Nanobody recognition of a tail assembly chaperone

Target, a tail assembly chaperone: MPVMKKEIELDDGRKIWVRQASGMERLKITNIQGKAFRKMRHAGSPEDWTDEQNEEFALIVDEMGGGIESQISTWVPPCILDEDIDPNMLTFDELNTILQFVRGDDTEGSVPFQSSS

Starting nanobody, numbered sequentially along the chain: DVQLVESGGGLVQAGGSLRVSCAASGRTSSIYAVGWFRQAPGKEREFVAAIRWYSGRTYYADSVKGRFTISRDSAKNTVYLQMNSLKPEDTAVYYCAAARFLRYGLVGSRSEYNYWGQGTQVTVSS

Predicted structure:
């Protein structure tokens, strides 16, 4: 599948275009998550983890630099296609909605994004 | 904001079936996932099942696999938990929860969920 883009409605009603992170842009975070899962391999299925195990996984991810703040600062600004939008002026809820699409968690309403280079 | 209201709880005999519902309202476009959790007296709240809001992908705790089915009615912003082959150990208050996104991708972690309903009691008698 190509990298996708879509229009996202902000809390104030403005609509902005965003694209997904490319496979290369996502590679660091995906590798961090994979390493964190391997460190938890003796805990069984994540759906059955205790709160302590869920917290342990979260700490491993955060120590490797894969936490939510790092994902937002790394991926969201370059994926906003409207150049007059300042990511620092977006609400946390808006940033999270954008991040879900950027990392490929939500593809509803998306269309192909064409990079010509 | 998202509001969640559970319904459909009740008393049922072991081996029986029950369906609980979770109606979502408010800013439902911000929902990424809906999960069901349960809490028996004297125990911690535990994960039961979850569904990705848009894709429909489902997840289950081992203890309910093959017996419980989570589903979504897209027209009504409602999530269902169909509970079959009920056992006395399924007795609990069942809570619906919604996440705007999963910080760590952990659908079974209650800390990933931002919005919670007030719960509905399910009692399974022997």
């Amino acid at each position: 599948m190509p990298v996708m883009k879509k229009e996202i409605e902000l809390d104030d009603g403005r609509k902005i275009w965003v694209r997904q992170a490319s496979g290369m842009e996502r590679l660091k975070i995906t590798n961090i998550q994979g390493k964190a899962f391997r460190k938890m391999r003796h805990a069984g299925s994540p759906e059955d983890w205790t709160d302590e195990q869920n917290e342990e996984f979260a700490l491993i991810v955060d120590e490797m630099g894969g936490g939510i703040e790092s994902q937002i600062s790394t991926w969201v600004p370059p994926c906003i296609l409207d150049e007059d939008i300042d990511p620092n002026m977006l609400t946390f809820d808006e940033l999270n909605t954008i991040l879900q699409f950027v990392r490929g968690d939500d593809t509803e309403g998306s269309v192909p994004f064409q990079s010509s280079s | 904001d998202v509001q969640l209201v559970e319904s459909g709880g009740g008393l049922v005999q072991a081996g029986g079936s029950l369906r609980v519902s979770c109606a979502a309202s408010g800013r439902t476009s911000s929902i990424y996932a809906v999960g069901w959790f349960r809490q028996a007296p004297g125990k911690e709240r535990e994960f039961v099942a979850a569904i990705r809001w848009y894709s429909g992908r489902t997840y289950y705790a081992d203890s309910v696999k093959g017996r419980f089915t989570i589903s979504r009615d897209s027209a009504k912003n409602t999530v269902y938990l169909q509970m079959n082959s009920l056992k006395p150990e399924d007795t609990a208050v069942y809570y619906c929860a919604a996440a705007r996104f999963l910080r760590y991708g952990l659908v079974g972690s209650r800390s990933e969920y931002n919005y919670w309903g007030q719960g509905t009691q399910v009692t399974v008698s022997s």

Nothing here comes from an assay: structures and effects on binding alike are a model's predictions.

1. The first variant changes binder Tyr59 to Arg, Phe101 to Val, Arg103 to Glu and Tyr104 to His. Tyr59 rests on target Glu47, Phe101 lies against target Ile68, Asn96 and Gln100, and binder Arg103 makes only glancing contact. Tyr104 covers target Phe57, Ala58 and Val61 and hydrogen-bonds to target Asp62. Should these mutations be adopted, the target is predicted to be held far more weakly, so the starting design remains the current lead. No reliable complex emerges. Replacing aromatic contacts while altering charges may remove too much support at once.

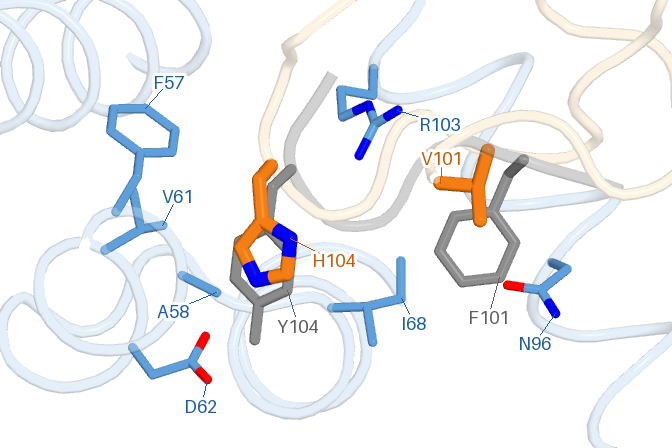
Tyr104 to His and Phe101 to Val, with old side chains gray, new ones orange, and target Phe57, Ala58, Val61, Asp62, Ile68 and Asn96 blue. Only one of the repeated predictions is pictured each time, with dashes for its possible hydrogen bonds; a bond that most other predictions lack is treated as absent in the text.

2. Binder Phe101 to Leu and Tyr104 to Lys replace the rings lying against target Ile68 and Phe57, respectively. With this pair, the modelled hold on the target loosens greatly, and the lead stands. The binder cannot be placed with confidence. A plausible cause is that lysine brings a charge to a hydrophobic patch, where shedding its water is costly.

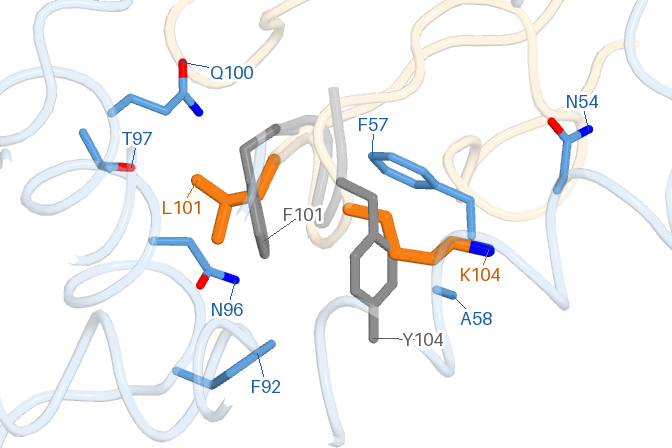
Tyr104 to Lys and Phe101 to Leu, overlaid on the earlier pose beside target Phe57, Ala58, Asn96 and Gln100.

3. This variant changes binder Ser30 to Arg, Arg100 to Lys, Arg103 to Lys and Ser109 to Asn. Ser30 has no steady partner, Arg100 forms a salt bridge with target Asp93, binder Arg103 skims the surface, and Ser109 meets target Asn54. The mutations render the binder more potent in predicted binding, and the variant becomes the current lead. Arg30 pairs with target Asp11 and hydrogen-bonds to target Thr97 and the Glu9 backbone. Lys100 keeps the salt bridge, Lys103 settles against target Ile68, and Asn109 hydrogen-bonds to target Asn54 and the Pro46 backbone. The added polar contacts probably help, although no single mutation can be credited.

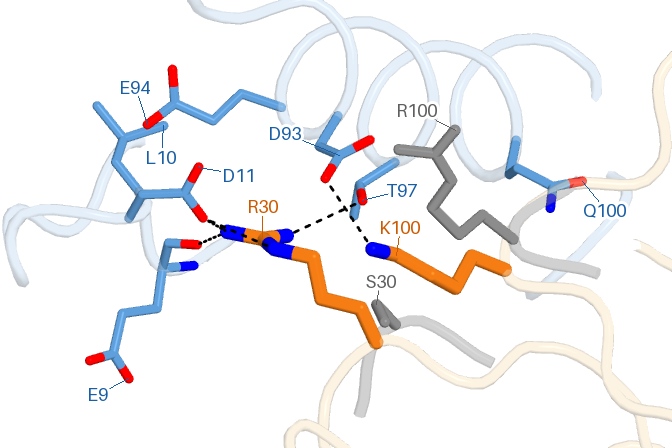
Ser30 to Arg and Arg100 to Lys, with target Glu9, Asp11, Asp93 and Thr97.

4. Binder Lys103 to Phe is combined with Asn109 to Gln. The lysine touches target Ile68 and makes a backbone hydrogen bond to target Arg103, while the asparagine bonds to target Pro46 and Asn54. The sequence containing both is predicted to bind far more loosely and is set aside. With no dependable structure, the cause is uncertain. A rigid ring may not fit where a flexible chain does, or the longer amide may overshoot its partners.

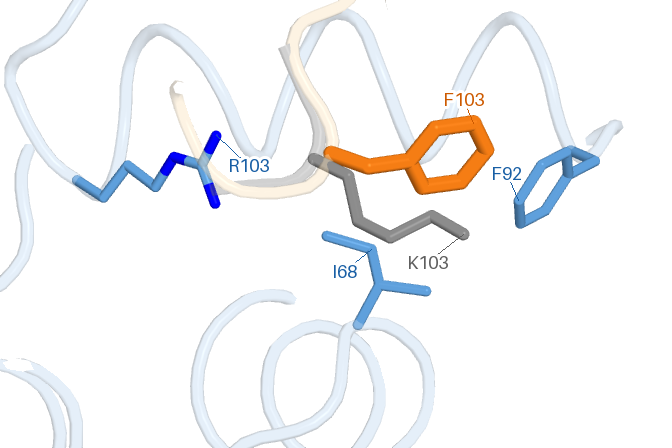
Lys103 to Phe, with target Ile68, Phe92 and Arg103.

5. The mutations are binder Phe101 to His and Tyr104 to Lys. In the current lead, Phe101 sits among target Ile68, Asn96, Leu99, Gln100 and Arg103, and Tyr104 covers target Phe57, Ala58 and Val61. With these in place, predicted binding falls steeply, and neither is kept. The model finds no convincing arrangement. Both replacements are more polar, which probably suits these partly hydrophobic surfaces poorly.

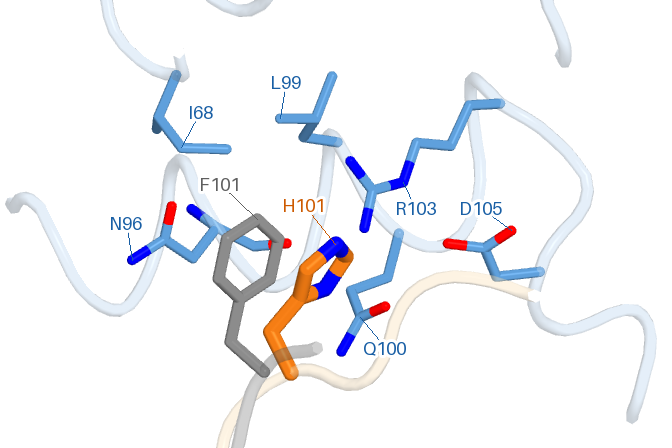
Phe101 to His, overlaid on the earlier pose beside target Ile68, Asn96, Leu99 and Gln100.

6. Binder Arg27 to Tyr and Lys100 to Asn replace residues that form salt bridges with target Asp11 and Asp93, respectively. Should they be adopted, the target is expected to be held more weakly, so the lead is unchanged. Tyr27 finds no lasting partner, and Asn100 only brushes target Asp93. Binder Arg30 and Tyr32 also lose hydrogen bonds to the target backbone. This acidic region appears to favor long, positively charged side chains.

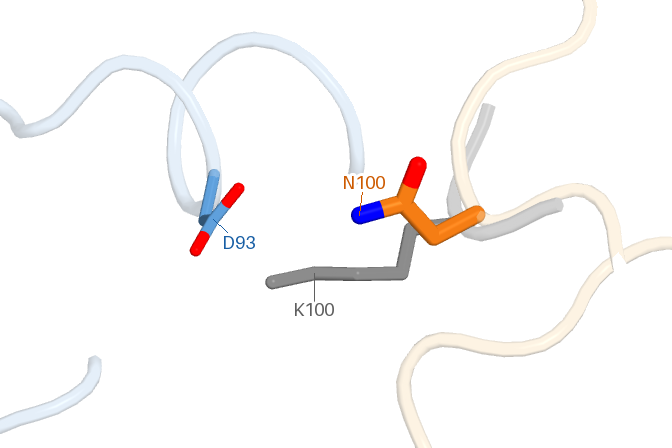
Lys100 to Asn, with target Asp93.

7. This variant changes binder Arg27 to Ser, Tyr54 to Phe, Leu102 to Val and Lys103 to Leu. Arg27 pairs with target Asp11, Tyr54 leans on target Glu108, and both Leu102 and Lys103 make backbone hydrogen bonds to target Arg103. With these mutations, the computed hold loosens sharply, and the variant is dropped. Its placement is too uncertain to read contacts from. Serine cannot keep a salt bridge, and the beta-branched valine might distort the loop that presents those backbone bonds.

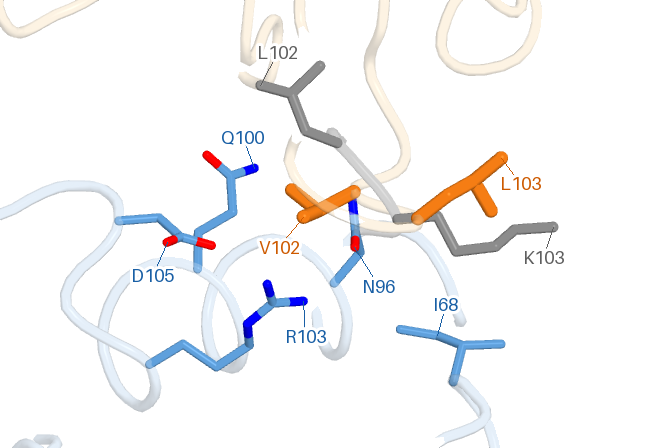
Leu102 to Val and Lys103 to Leu, with target Ile68, Gln100 and Arg103.

8. Binder Leu102 to Val now accompanies Tyr104 to Lys. The leucine's backbone bonds to target Arg103, and the tyrosine covers the patch around target Phe57. The pair renders the binder far less potent in predicted binding, leaving the lead in place. No trustworthy complex results. Lys104 has now fared badly alongside different mutations, which suggests that the patch rejects its charge, though valine may contribute too.

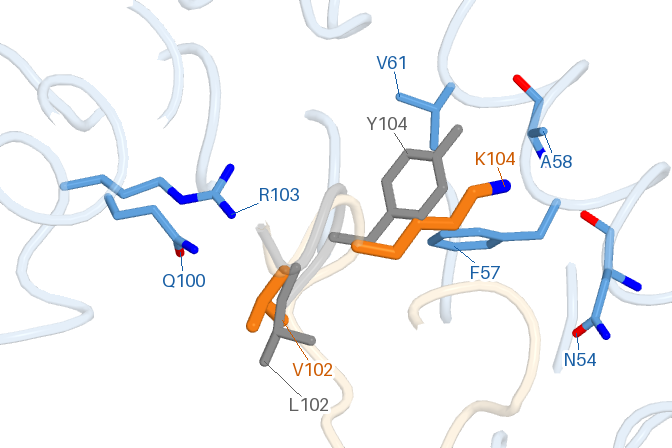
Tyr104 to Lys and Leu102 to Val, overlaid on the earlier pose beside target Phe57, Val61 and Arg103.

9. Binder Tyr54 to Asn removes a ring from target Glu108, and Phe101 to Leu removes another from the site around target Ile68 and Leu99. The sequence containing them is predicted to bind more tightly and becomes the current lead. Binder Asn54 merely grazes target Asp106. Leu101 retains target Ile68, Asn96 and Gln100 but gives up Leu99 and Arg103. Elsewhere, binder Arg27 gains a salt bridge to target Asp93, and Arg30 closes against target Asp93 and Glu94. Smaller side chains may let the binder seat better on the acidic region. The result also points to Lys104 as the likelier problem in variant 2.

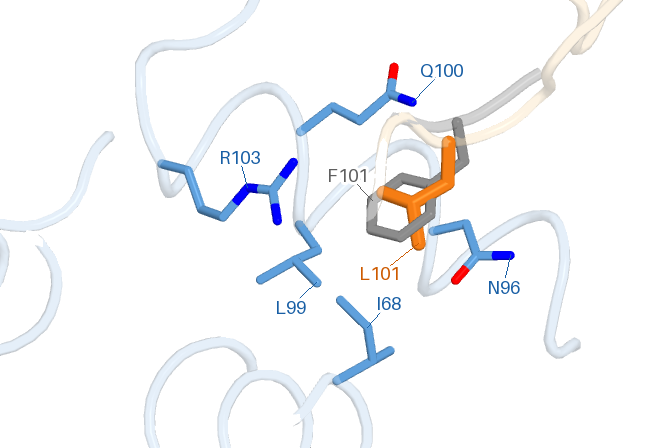
Phe101 to Leu, with target Ile68, Asn96, Leu99, Gln100 and Arg103.

10. The mutations are binder Tyr32 to Leu and Gly108 to Arg. Tyr32 lies along target Gln100, Asp105 and Asp106 and hydrogen-bonds to the Asp105 backbone, while Gly108 scarcely reaches target Glu47. With both in place, predicted binding falls, and the lead is retained. Arg108 forms a salt bridge with target Glu47, but Leu32 keeps only Gln100, and binder Arg52 also loses its bond to the target Asp105 backbone. The new ion pair apparently fails to repay these losses.

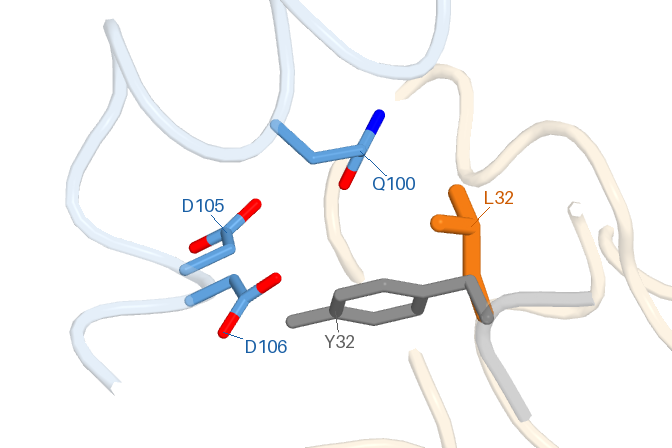
Tyr32 to Leu, with target Gln100, Asp105 and Asp106.

11. Binder Lys103 to Phe is paired with Asn109 to Glu. The lysine engages target Ile68 and Arg103, and the asparagine target Pro46 and Asn54. Should the pair be adopted, the target is predicted to be held far more weakly, so it is discarded. As in variant 4, no well-defined complex forms. Their shared Phe103 is suspect, but both also remove Asn109, and a glutamate side chain cannot donate a hydrogen bond to the Pro46 carbonyl.

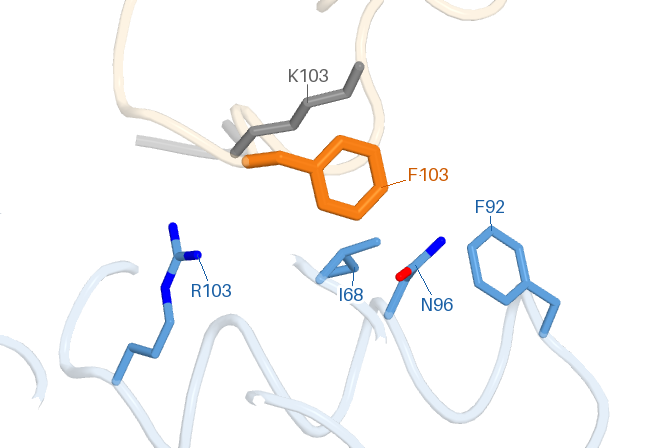
Lys103 to Phe, with target Ile68, Phe92, Asn96 and Arg103.

12. Binder Tyr104 to Ile alters the cover over target Phe57, Ala58 and Val61, and Ser111 to Ala alters a contact with target Asn54. With these mutations, the modelled hold loosens greatly, and the lead stays. Ala111 preserves its contact, but Ile104 reaches only Phe57, and binder Arg27 and Arg30 lose touch with target Asp93. Hydrophobicity alone seems insufficient at position 104, where a ring can span more of the target helix.

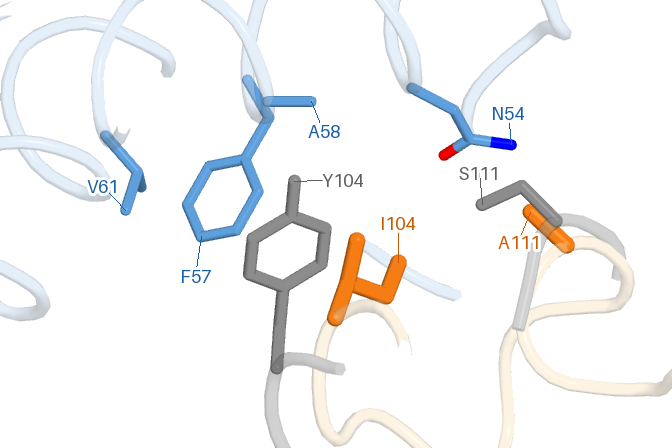
Tyr104 to Ile and Ser111 to Ala, with target Asn54, Phe57, Ala58 and Val61.

13. This variant changes binder Arg30 to Ser, Leu101 to Phe, Tyr104 to Phe and Asn109 to Ser. Arg30 engages target Glu9, Asp11, Asp93 and Glu94. Leu101 meets target Ile68, Tyr104 covers target Phe57, and Asn109 bonds to target Pro46 and Asn54. The set renders the binder far less potent in predicted binding and is not carried forward. Both phenylalanines occupy their sites, but Ser30 has no steady contact and Ser109 loses the Pro46 bond. The missing polar contacts probably explain part of the decline.

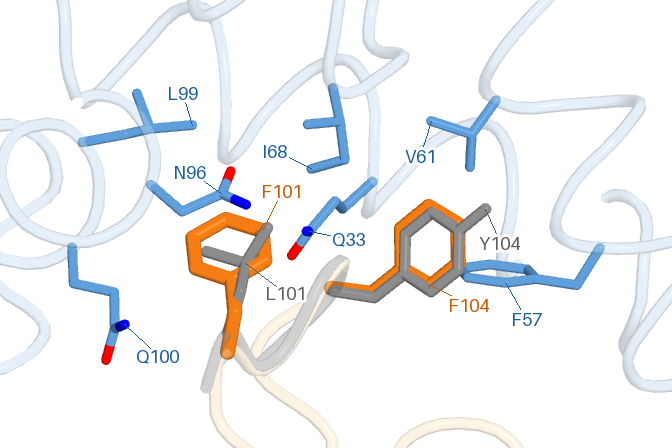
Leu101 to Phe and Tyr104 to Phe, with target Gln33, Phe57, Val61, Ile68 and Leu99.

14. Binder Leu101 to Phe and Tyr104 to Phe now come by themselves, at the sites around target Ile68 and Phe57. The sequence containing them is predicted to bind more loosely, and the lead holds. Both residues keep the same neighbors, so local contacts do not explain the result, although binder Arg27 loses its bridge to target Asp93. The decline is milder than in variant 13, which supports a contribution from Arg30, Asn109 or both.

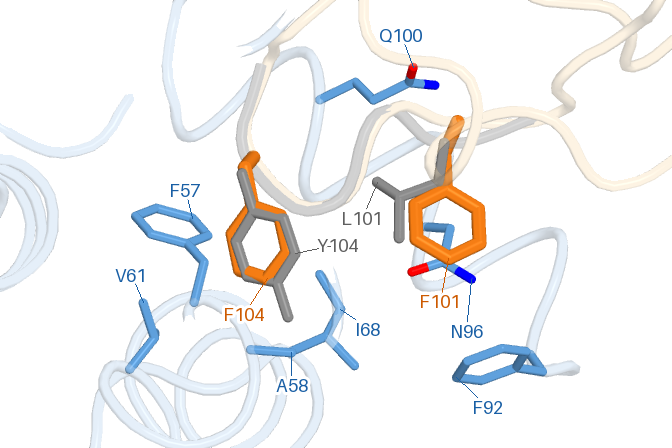
Leu101 to Phe and Tyr104 to Phe, with target Phe57, Ala58, Val61, Ile68 and Asn96.

15. The mutations are binder Lys103 to Arg and Val107 to Ala. Lys103 touches target Ile68 and bonds through its backbone to target Arg103, whereas Val107 has no regular partner. With both in place, predicted binding rises, and this variant becomes the current lead. The arginine repeats the lysine's contacts, and Ala107 gains none. The contacts do not account for the improvement, which might reflect a change in the loop's preferred shape.

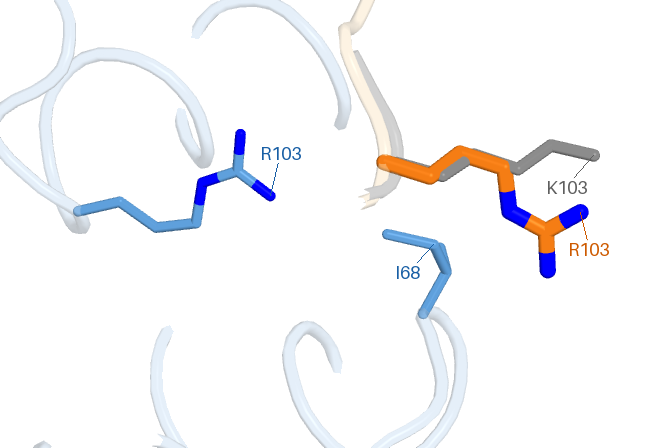
Binder Lys103 to Arg, with target Ile68 and Arg103.

16. This variant changes binder Arg27 to Lys, Tyr32 to Phe, Gly105 to Arg and Gly108 to Arg. Arg27 pairs with target Asp11, Tyr32 bonds to the target Asp105 backbone, and the glycines lightly touch target Arg103 and Glu47, respectively. Should the set be adopted, the target is expected to be held more weakly, so the lead remains. Lys27, Arg105 and Arg108 add salt bridges to target Asp93, Asp105 and Glu47, respectively. However, Phe32 lacks the hydrogen bond, and binder Arg105 sits near the like charge of target Arg103. These costs, perhaps with the loss of glycine's backbone freedom, seem to outweigh the added pairs.

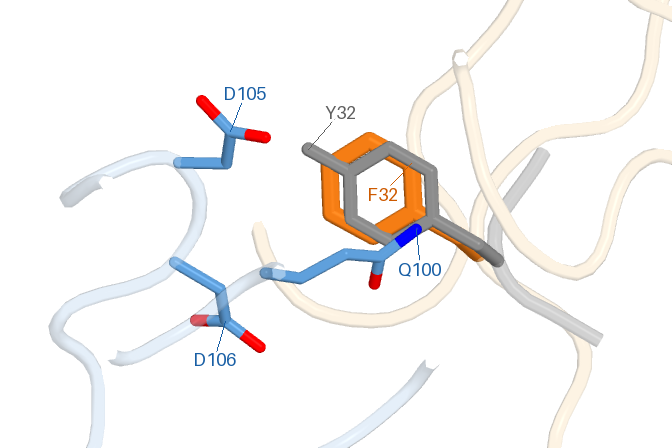
Tyr32 to Phe, with target Gln100, Asp105 and Asp106.

17. Binder Arg30 to Ser, Lys100 to Arg, Tyr104 to Phe and Asn109 to Ser replace residues whose target partners include Asp11, Asp93, Phe57 and Pro46, respectively. With these mutations, the predicted hold loosens greatly, and none is kept. The model cannot settle on a bound arrangement. The overlap with variant 13 suggests that giving up Arg30, Tyr104 and Asn109 together is costly.

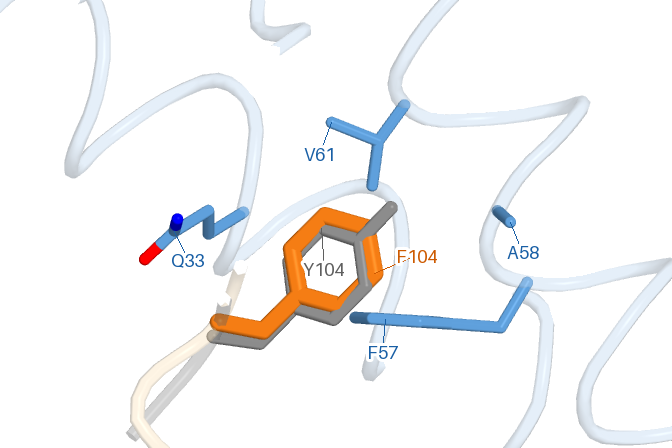
Tyr104 to Phe, with target Gln33, Phe57, Ala58 and Val61.

18. The mutations are binder Asn54 to Gly, Leu101 to Ile, Gly108 to Pro and Arg110 to Lys. Binder Asn54 and Gly108 make marginal contacts, Leu101 lies against target Ile68, and Arg110 bonds to target Asp51 and the Trp49 backbone. The set renders the binder far less potent in predicted binding, and the lead stands. Ile101 fills its site and Lys110 keeps the Asp51 salt bridge, but the Trp49 bond disappears, and binder Leu106 and Asn109 lose target Pro46. Pro108, now against target Glu47, may bend this stretch of loop, although its effect is not isolated.

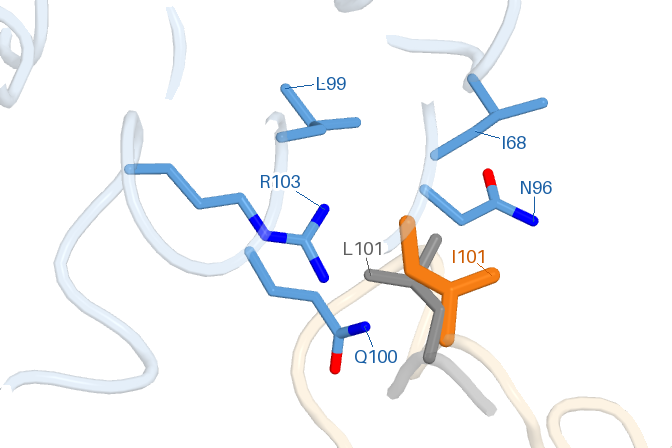
Leu101 to Ile, with target Ile68, Asn96, Leu99, Gln100 and Arg103.

The best design is variant 15, which is predicted to bind far better than the start. It carries Ser30 to Arg, Tyr54 to Asn, Arg100 to Lys, Phe101 to Leu, Val107 to Ala and Ser109 to Asn, with binder position 103 back at its original arginine.

Final sequence: DVQLVESGGGLVQAGGSLRVSCAASGRTSRIYAVGWFRQAPGKEREFVAAIRWNSGRTYYADSVKGRFTISRDSAKNTVYLQMNSLKPEDTAVYYCAAAKLLRYGLAGNRSEYNYWGQGTQVTVSS

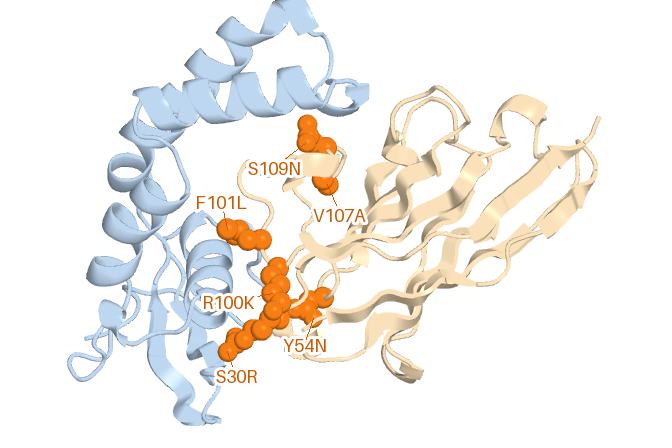
The final complex, with the target pale blue, the binder pale orange and side chains that differ from the start as orange spheres.

The predictions favor a binder whose third hypervariable loop, CDR3, covers the hydrophobic patches on the target's helices. Tyrosine is preferred at binder position 104, against target Phe57 and Val61: every variant replacing it fares worse, though none changes it alone. Leu101 and a long basic residue at binder position 103 suit the surface around target Ile68, while the backbone at 102 and 103 engages target Arg103.

Around this core, the predictions favor positive side chains at binder positions 27, 30 and 100, facing target Asp11 and Asp93. They also favor side chains that hydrogen-bond to the target backbone: binder Tyr32 and Arg52 with Asp105, Asn109 with Pro46, and Arg110 with Trp49. On the evidence of combined mutations, they disfavor a charged or smaller residue at binder position 104, a hydrophobic or acidic one at 103, and replacement of Gly105 or Gly108, even when it adds a salt bridge.